# A nanobody against galectin-3-binding protein B

The target is galectin-3-binding protein B from Holothuria leucospilota.

Target sequence: MTVEDVRLTDGFSNSSASGRVEVLFNREWGTVCNQGWDLVDANVVCRQLGYPAAIVTYRNSLFGEGSGLIWLTNVNCNGNELSLSECQHTKFAQPSCSHQQDVGVLCGGKNLLALPSIRASFLKVF

Starting nanobody, numbered sequentially along the chain: QVQLQESGGGLVQAGGSLRLSCAASGSTLIGKVVGWYRQAPGKQREFVAISYYEDAYYAGSVKGRFTISRDNAKNTVYLQMNSLEPEDTAVYYCNVHEGDDEYWGQGTQVTVSA

Predicted complex (target, then binder):
């Protein structure tokens, strides 16, 4: 079985581009442990969700502790993956992790994904 | 590398106001994610507000009452807290993120009495 989907939950009230990273695996949403987690991994999540990059990642359940299972730990993306499921990772992170280790991200806005389009429009005006 | 010093906490009656300051040294705050977090006794540290360039983000419980701002010339971030409630009682922490690194201040106590 593979990671089927990713979402951000309980993010900042004025940003849909932030929150706790949750993954759909075995038809259930669960969280990702901070072991091995860094900004490279966060970038893959944000790009998978349609944002240009992660601005910051949080490794200490800043967006609150999730519920249910902790699906992933030791996520180790190279940086060019299309989805989190393509990165090296270990499934079934319990009992080695707790929800105090749930990761979160703040992704760049969708305008950053349109940088070539924004730049092209900018160049046409100037 | 970044050192953070909070100030401005204290005791205030419900409905009152306080302004917290977070002075940074060792590196500029320009271009970094700077925020305020709080922790009440026996509870988890929770998000209050963050600032990134021209953008500000707030927890739902403080939106409309608190305002984060920064003065880049003084390398300082502020949290203006209005209409304070007893539930706002906590130690407030300043935080800065630079890539994968994060830096925290020592915290300043805010106590809101009924």
């Amino acid at each position: 079985m593979t990671v089927e989907d990713v979402r951000l939950t309980d993010g900042f009230s004025n940003s849909s581009a932030s929150g706790r990273v949750e993954v759909l695996f075995n038809r259930e949403w669960g969280t990702v442990c901070n072991q091995g987690w860094d900004l490279v991994d966060a970038n893959v999540v944000c790009r998978q969700l349609g944002y240009p990059a992660a601005i910051v990642t949080y490794r200490n359940s800043l967006f609150g502790e999730g519920s249910g299972l902790i699906w992933l730990t030791n996520v180790n993306c190279n940086g060019n993956e299309l989805s989190l499921s393509e990165c090296q990772h270990t499934k079934f992170a319990q009992p080695s992790c707790s929800h105090q280790q749930d990761v979160g991200v703040l992704c760049g806005g969708k305008n950053l994904l349109a940088l070539p389009s924004i730049r092209a429009s900018f160049l046409k005006v100037f | 590398q970044v050192q953070l010093q909070e100030s401005g906490g204290g005791l205030v009656q419900a409905g009152g106001s306080l302004r917290l300051s977070c002075a940074a040294s060792g590196s500029t705050l320009i271009g970094k994610v700077v925020g305020w977090y709080r922790q009440a006794p026996g509870k988890q540290r929770e998000f209050v507000a963050i600032s990134y360039y021209e953008d500000a983000y707030y927890a739902g419980s403080v939106k409309g009452r608190f305002t984060i701002s920064r003065d880049n010339a003084k390398n300082t971030v502020y949290l203006q807290m209005n209409s304070l409630e007893p539930e706002d009682t906590a130690v407030y922490y300043c935080n800065v993120h630079e890539g994968d690194d994060e830096y925290w201040g020592q915290g300043t106590q805010v106590t809101v009495s009924a």

However plausible, the structures and binding effects described here are computed predictions, not measurements.

## CDR3 and the target strand around Val56

If Y58K+D100A is introduced, the predicted verdict is no real change from the starting nanobody, which remains the reference, the best design so far. Binder Asp100 lies against target Leu39 and hydrogen-bonds to its backbone, whereas alanine only grazes that region. Binder position 58 skims target Ser13 as either tyrosine or lysine. The pose shifts, adding a backbone hydrogen bond from binder Gly99 to target Thr57 and seating binder Trp104 on target Leu62, which may offset the loss.

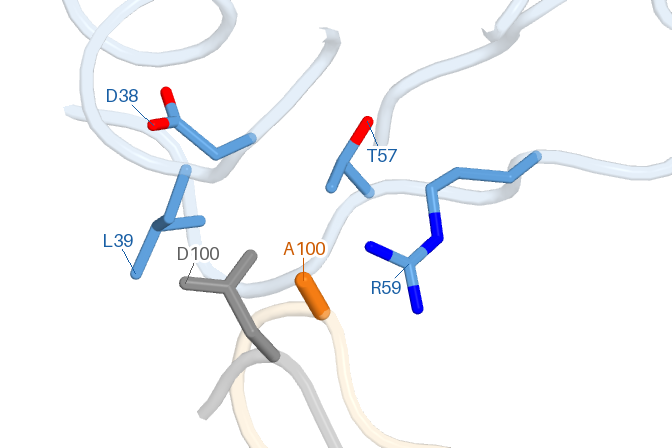
D100A beside target Asp38, Leu39, Thr57 and Arg59, with the old side chain gray, the new one orange and target residues blue. Each close-up shows one of several predicted models, with close polar atoms joined by dashes; the text counts only contacts that most of the models share.

Y57W+H97A, compared with the reference, produces much tighter predicted binding. In CDR2, Trp57 keeps the tyrosine's contact with target Phe12 but leaves Asn14. In CDR3, Ala97 meets target Val56 and Tyr58, where histidine met only Val56. As the pose shifts, binder Gly99 hydrogen-bonds backbone to backbone with target Ile55 and Thr57, and binder Glu102 settles against target Tyr58. The smaller alanine may let CDR3 approach the strand, although neither substitution can be credited alone. This design becomes the reference.

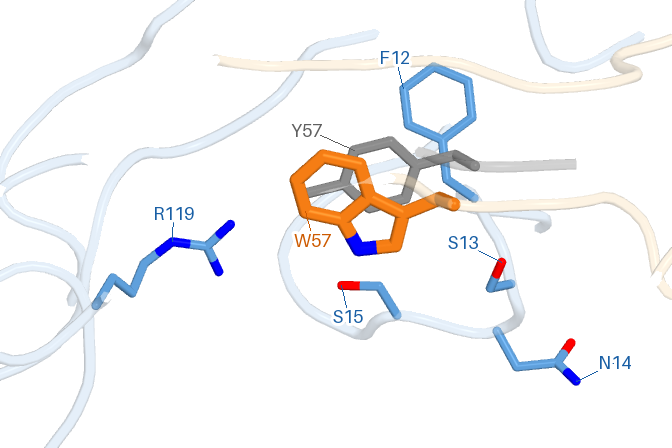
Y57W beside target Phe12, Ser13, Asn14 and Ser15.

If Y53L+G99S goes ahead, the reference is expected to be matched as a binder. Leu53 lacks the tyrosine's contact with target Val125, and Ser99 keeps the backbone bond to target Thr57 but not to Ile55. Binder Asp100 and Glu102 release target Leu39 and Tyr58, respectively, while binder Val33 gains target Leu106. The contacts do not explain why these losses cost so little. Neither substitution is kept.

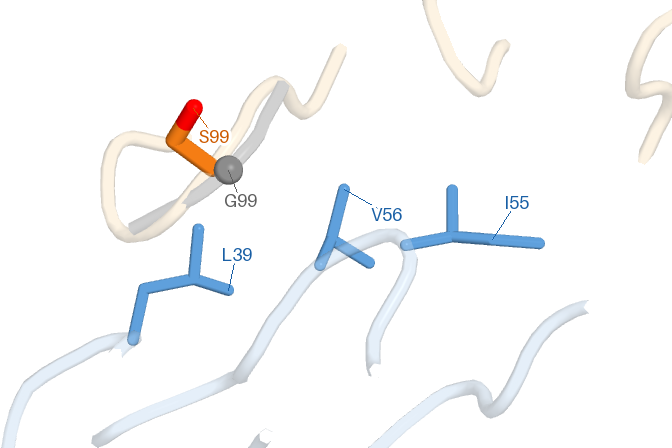
G99S beside target Leu39, Ile55 and Val56.

For A97F+G99T, the predicted call is reduced binding. Phe97 still meets target Val56 and Tyr58, but Thr99 loses the glycine's backbone bonds to the strand. The pose shifts, separating binder Tyr58, Glu102 and Trp104 from target Ser13, Tyr58 and Leu62, respectively. An aromatic ring and a branched side chain together may be too bulky for so close an approach. The reference stands.

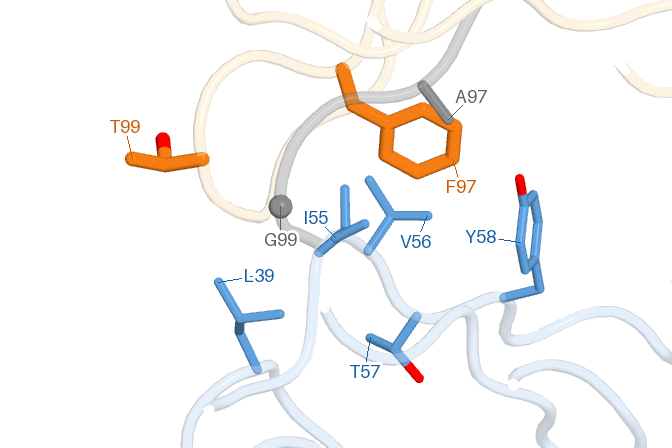
A97F+G99T beside target Leu39 and the strand from Ile55 to Tyr58.

V33R+G99L likely makes the nanobody a far looser binder in the model. In the reference, binder Val33 rests on target Val56 and binder Gly99 bonds to the strand. The new design cannot be placed reliably, so its contacts are unknown. A long, charged arginine facing a nonpolar surface could be responsible, as could a leucine crowding the strand. Both are discarded.

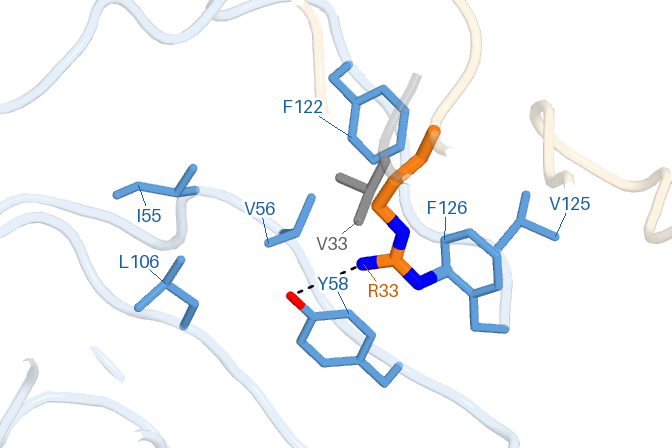
V33R with target Ile55, Val56, Tyr58 and Leu106.

## CDR1 and CDR2 at the rim

If E54M is introduced, the computed verdict is essentially no change. Binder Glu54 only brushes target Ser121, and methionine finds no lasting partner. With so little contact, exchanging a charge for a nonpolar chain seems to matter little, and glutamate stays.

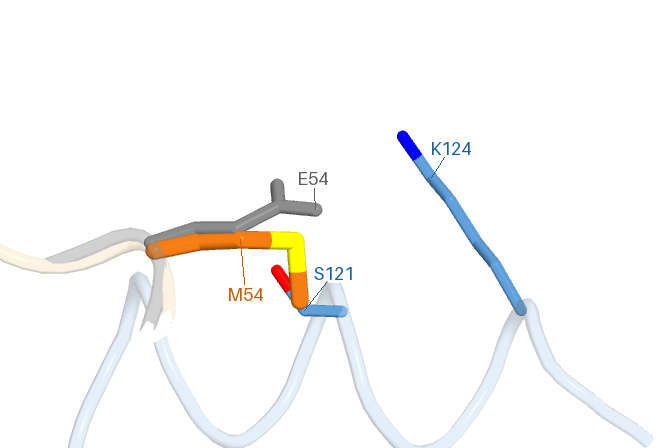
E54M with target Ser121 and Lys124.

T28S produces predicted binding about equivalent to that of the reference. Neither threonine nor serine at this CDR1 position engages the target consistently, so the missing methyl group presumably removes nothing from the interface. The reference is unchanged.

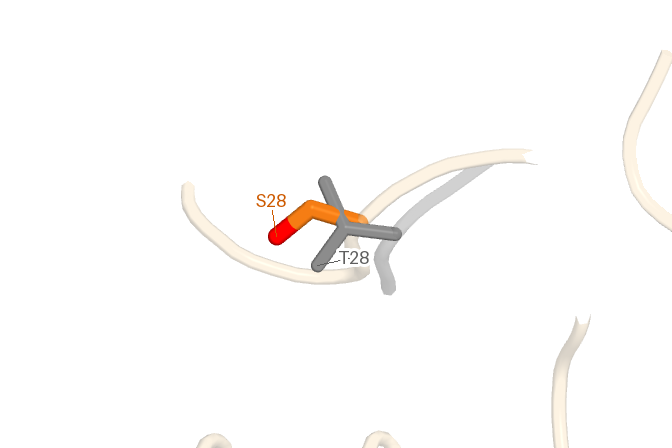
T28S, with no target residue near enough to be drawn.

With E54L+D55K, the reference is again expected to be matched. Binder Glu54 skims target Ser121, and binder Asp55 skims Arg119 and Ser121; their replacements hold no stable contact. Even charge reversal near the target arginine is tolerated, suggesting that these acids contribute little. The pair is not carried forward.

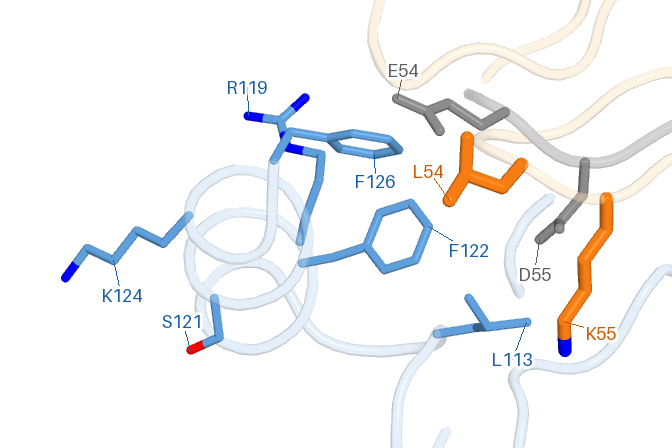
E54L+D55K with target Arg119, Ser121, Phe122 and Lys124.

For Y52F+D55S, the predicted call is no appreciable effect. Binder Phe52 preserves the tyrosine's contact with target Ile55 while exchanging target Phe122 for Ile118, and binder Ser55 merely brushes target Ser117. The ring appears able to cover the isoleucine without its hydroxyl group. The reference stays.

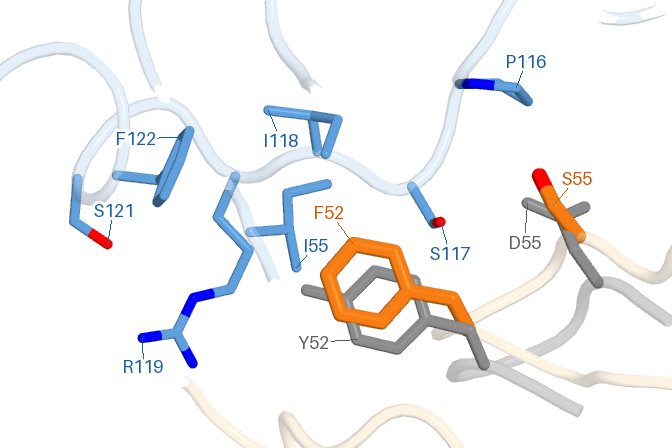
Y52F+D55S with target Ile55, Ser117, Ile118 and Phe122.

A56I is predicted to make the nanobody a tighter binder than the reference. Neither alanine nor isoleucine here contacts the target steadily, but binder Val33 now reaches target Leu106. The branched side chain might steady CDR2 beside Trp57. The contacts leave the cause unsettled, since the same Leu106 contact accompanies Y53L+G99S without a net gain. Ile56 joins the reference.

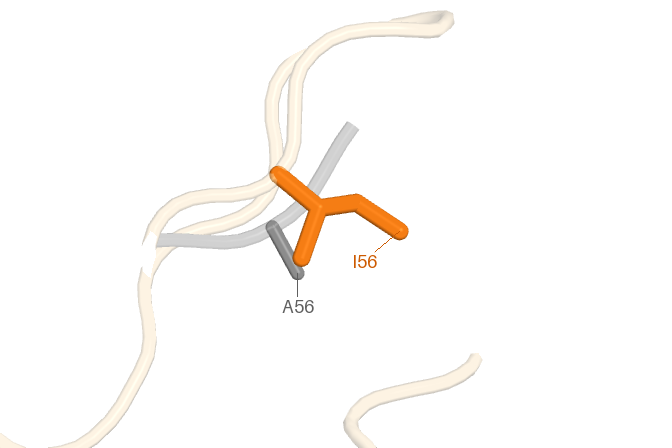
A56I, with no target residue within drawing range.

## The surface around target Phe12, Tyr58 and Arg59

If I50T+E102V is introduced, the predicted verdict is improvement. The partners stay the same: binder position 50 lies against target Phe12, and position 102 against target Tyr58. Valine may suit an aromatic neighbor better than a charged glutamate does, while threonine retains a branched shape with less bulk. Their separate contributions are unknown, and both enter the reference.

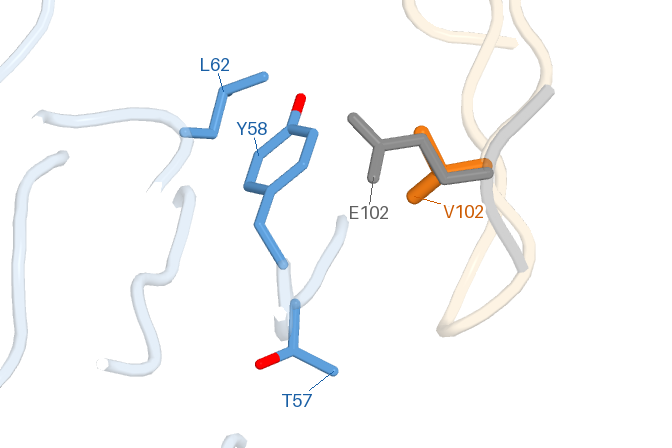
E102V beside target Thr57, Tyr58 and Leu62.

N95Y, set against this new reference, produces looser modelled binding. Binder Asn95 lightly touches target Tyr58, and the larger tyrosine makes only glancing contact with that residue and Phe12. Binder Tyr37 gains a hydrogen bond to the backbone of target Leu62, but binder Ala97 and Asp100 lose their close fit against target Tyr58 and Leu39, respectively. The ring may displace CDR3 without finding a seat itself, and asparagine is retained.

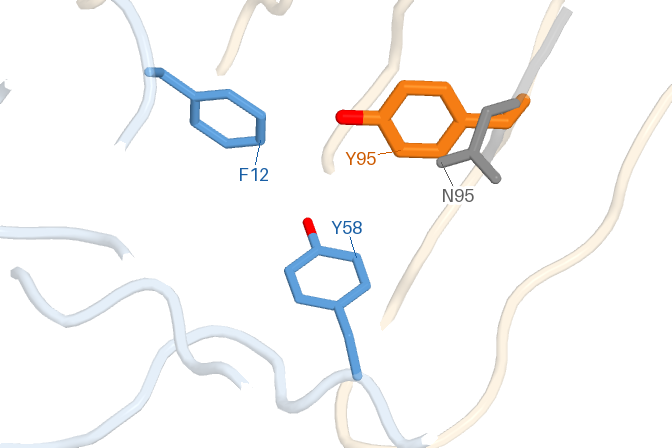
N95Y beside target Phe12 and Tyr58.

If D100S goes ahead, the design is expected to bind about as well as the reference. Binder Asp100 rests on target Leu39 and bonds to its backbone, and it also makes a backbone hydrogen bond and a salt bridge with target Arg59. Serine only grazes target Asp38, Leu39 and Thr57. The contacts alone would suggest a loss; perhaps the polar bonds barely repay the cost of removing water from the carboxylate. Asp100 stays.

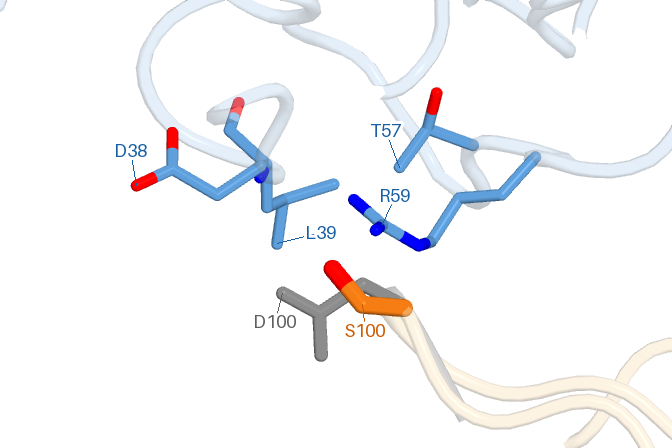
D100S beside target Asp38, Leu39, Thr57 and Arg59.

## The nonpolar strand face and the Ser13 loop

For V33L+A97G, the predicted call is sharply reduced binding. Binder Leu33 still meets target Val56 and Leu106, but Gly97 loses target Tyr58 and only skims Val56. A new contact between binder Asp100 and target Asp38 does not compensate. Removing the alanine methyl may leave a gap and loosen the loop, while leucine may fit less well than valine. Neither is adopted.

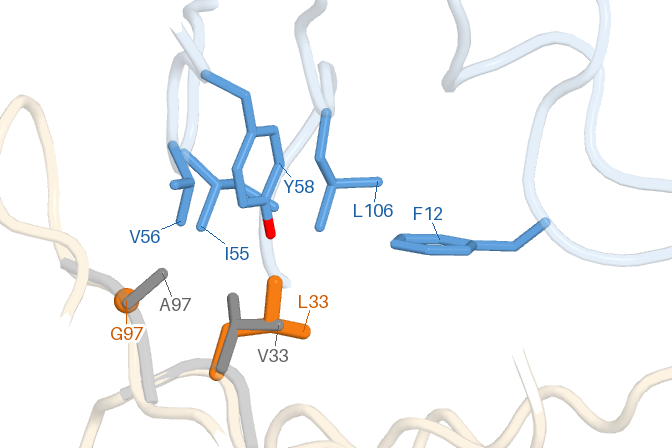
V33L+A97G beside target Val56, Tyr58 and Leu106.

V33S+E98S likely makes the nanobody a far looser binder, by prediction. Ser33 has only faint contact with target Val56, Tyr58 and Leu106, and binder Ala97 slips off target Tyr58, although binder Asp100 again gains target Asp38. Position 98 brushes target Ile55 and Val56 both before and after. A small polar serine at position 33, facing a nonpolar patch, is therefore the likelier cause, though it is not tested alone. The reference holds.

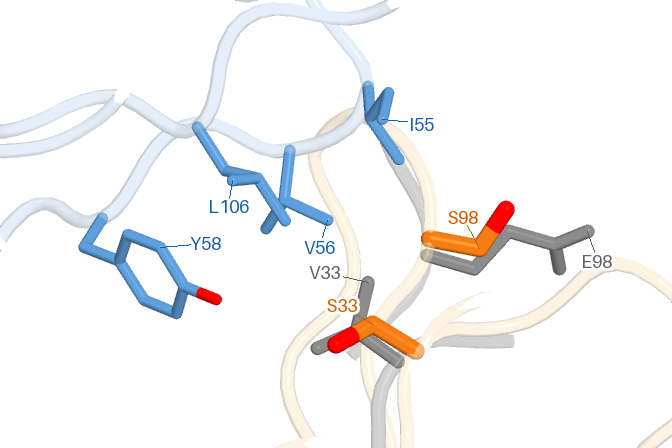
V33S+E98S beside target Ile55, Val56, Tyr58 and Leu106.

If E54Y+Y58F is introduced, the computed verdict is little or no change. Binder position 54 has no steady partner in either form. Position 58 hydrogen-bonds to target Ser13 through its backbone, so the bond survives removal of the tyrosine hydroxyl. The pair is set aside.

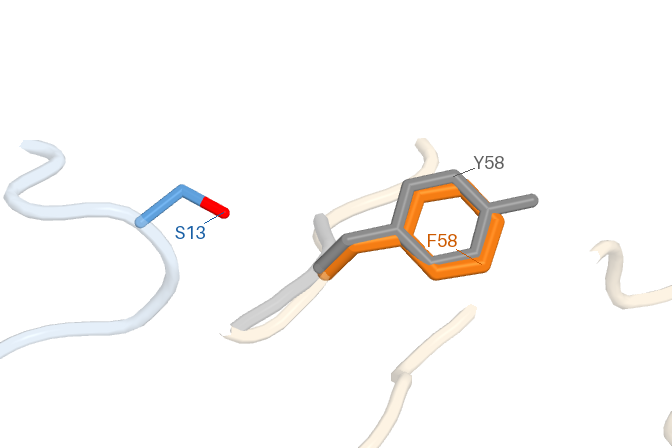
Y58F beside target Ser13.

Y52N, compared with the reference, produces much looser predicted binding. Binder Tyr52 lies against target Ile55, which the shorter, polar asparagine scarcely reaches. Since phenylalanine is tolerated here in an earlier design, the ring's broad nonpolar surface is probably what matters. Tyr52 is kept.

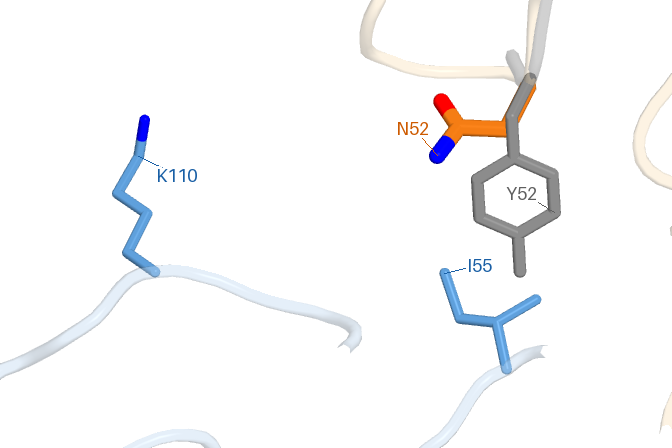
Y52N with target Ile55 and Lys110.

## The interface as a whole

The best design overall carries I50T+A56I+Y57W+H97A+E102V. It is predicted to bind far better than the starting nanobody, and its interface is modelled with confidence.

Final sequence: QVQLQESGGGLVQAGGSLRLSCAASGSTLIGKVVGWYRQAPGKQREFVATSYYEDIWYAGSVKGRFTISRDNAKNTVYLQMNSLEPEDTAVYYCNVAEGDDVYWGQGTQVTVSA

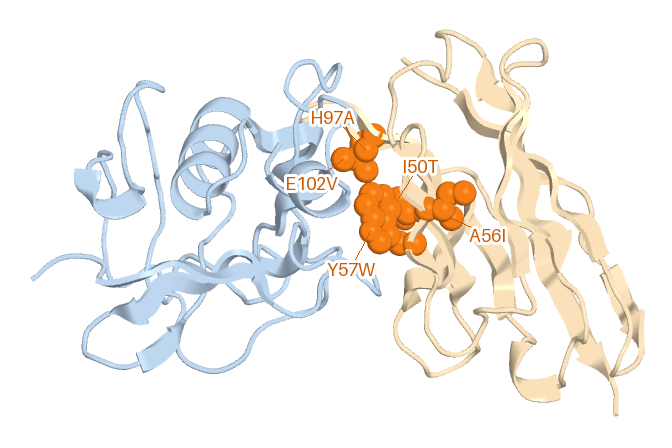
The final complex, with the target pale blue, the binder pale orange and side chains that differ from the start as orange spheres.

The predictions favor a close, largely nonpolar fit along the target strand from Ile55 to Tyr58. On the binder, this means an aromatic ring at 52 for target Ile55, valine at 33 for target Val56 and Leu106, and alanine at 97 for target Val56 and Tyr58. Glycine at 99 bonds to the strand's backbone, though a design with serine there is tolerated.

Around this center, the favored design sets binder Phe47, Thr50 and Trp57 against target Phe12, with the tryptophan also reaching target Ser15 and Leu106. Binder Val102 meets target Tyr58, binder Tyr37 and Trp104 cover target Leu62, and binder Ile56 appears to help indirectly.

The predictions disfavor asparagine at binder position 52 and tyrosine at 95. On the evidence of paired substitutions, they also argue against replacing Val33, enlarging or shrinking Ala97, and placing a branched side chain at 99. The changes tried at binder positions 28, 53, 54, 55, 58 and 100 make little predicted difference, even where a salt bridge is lost.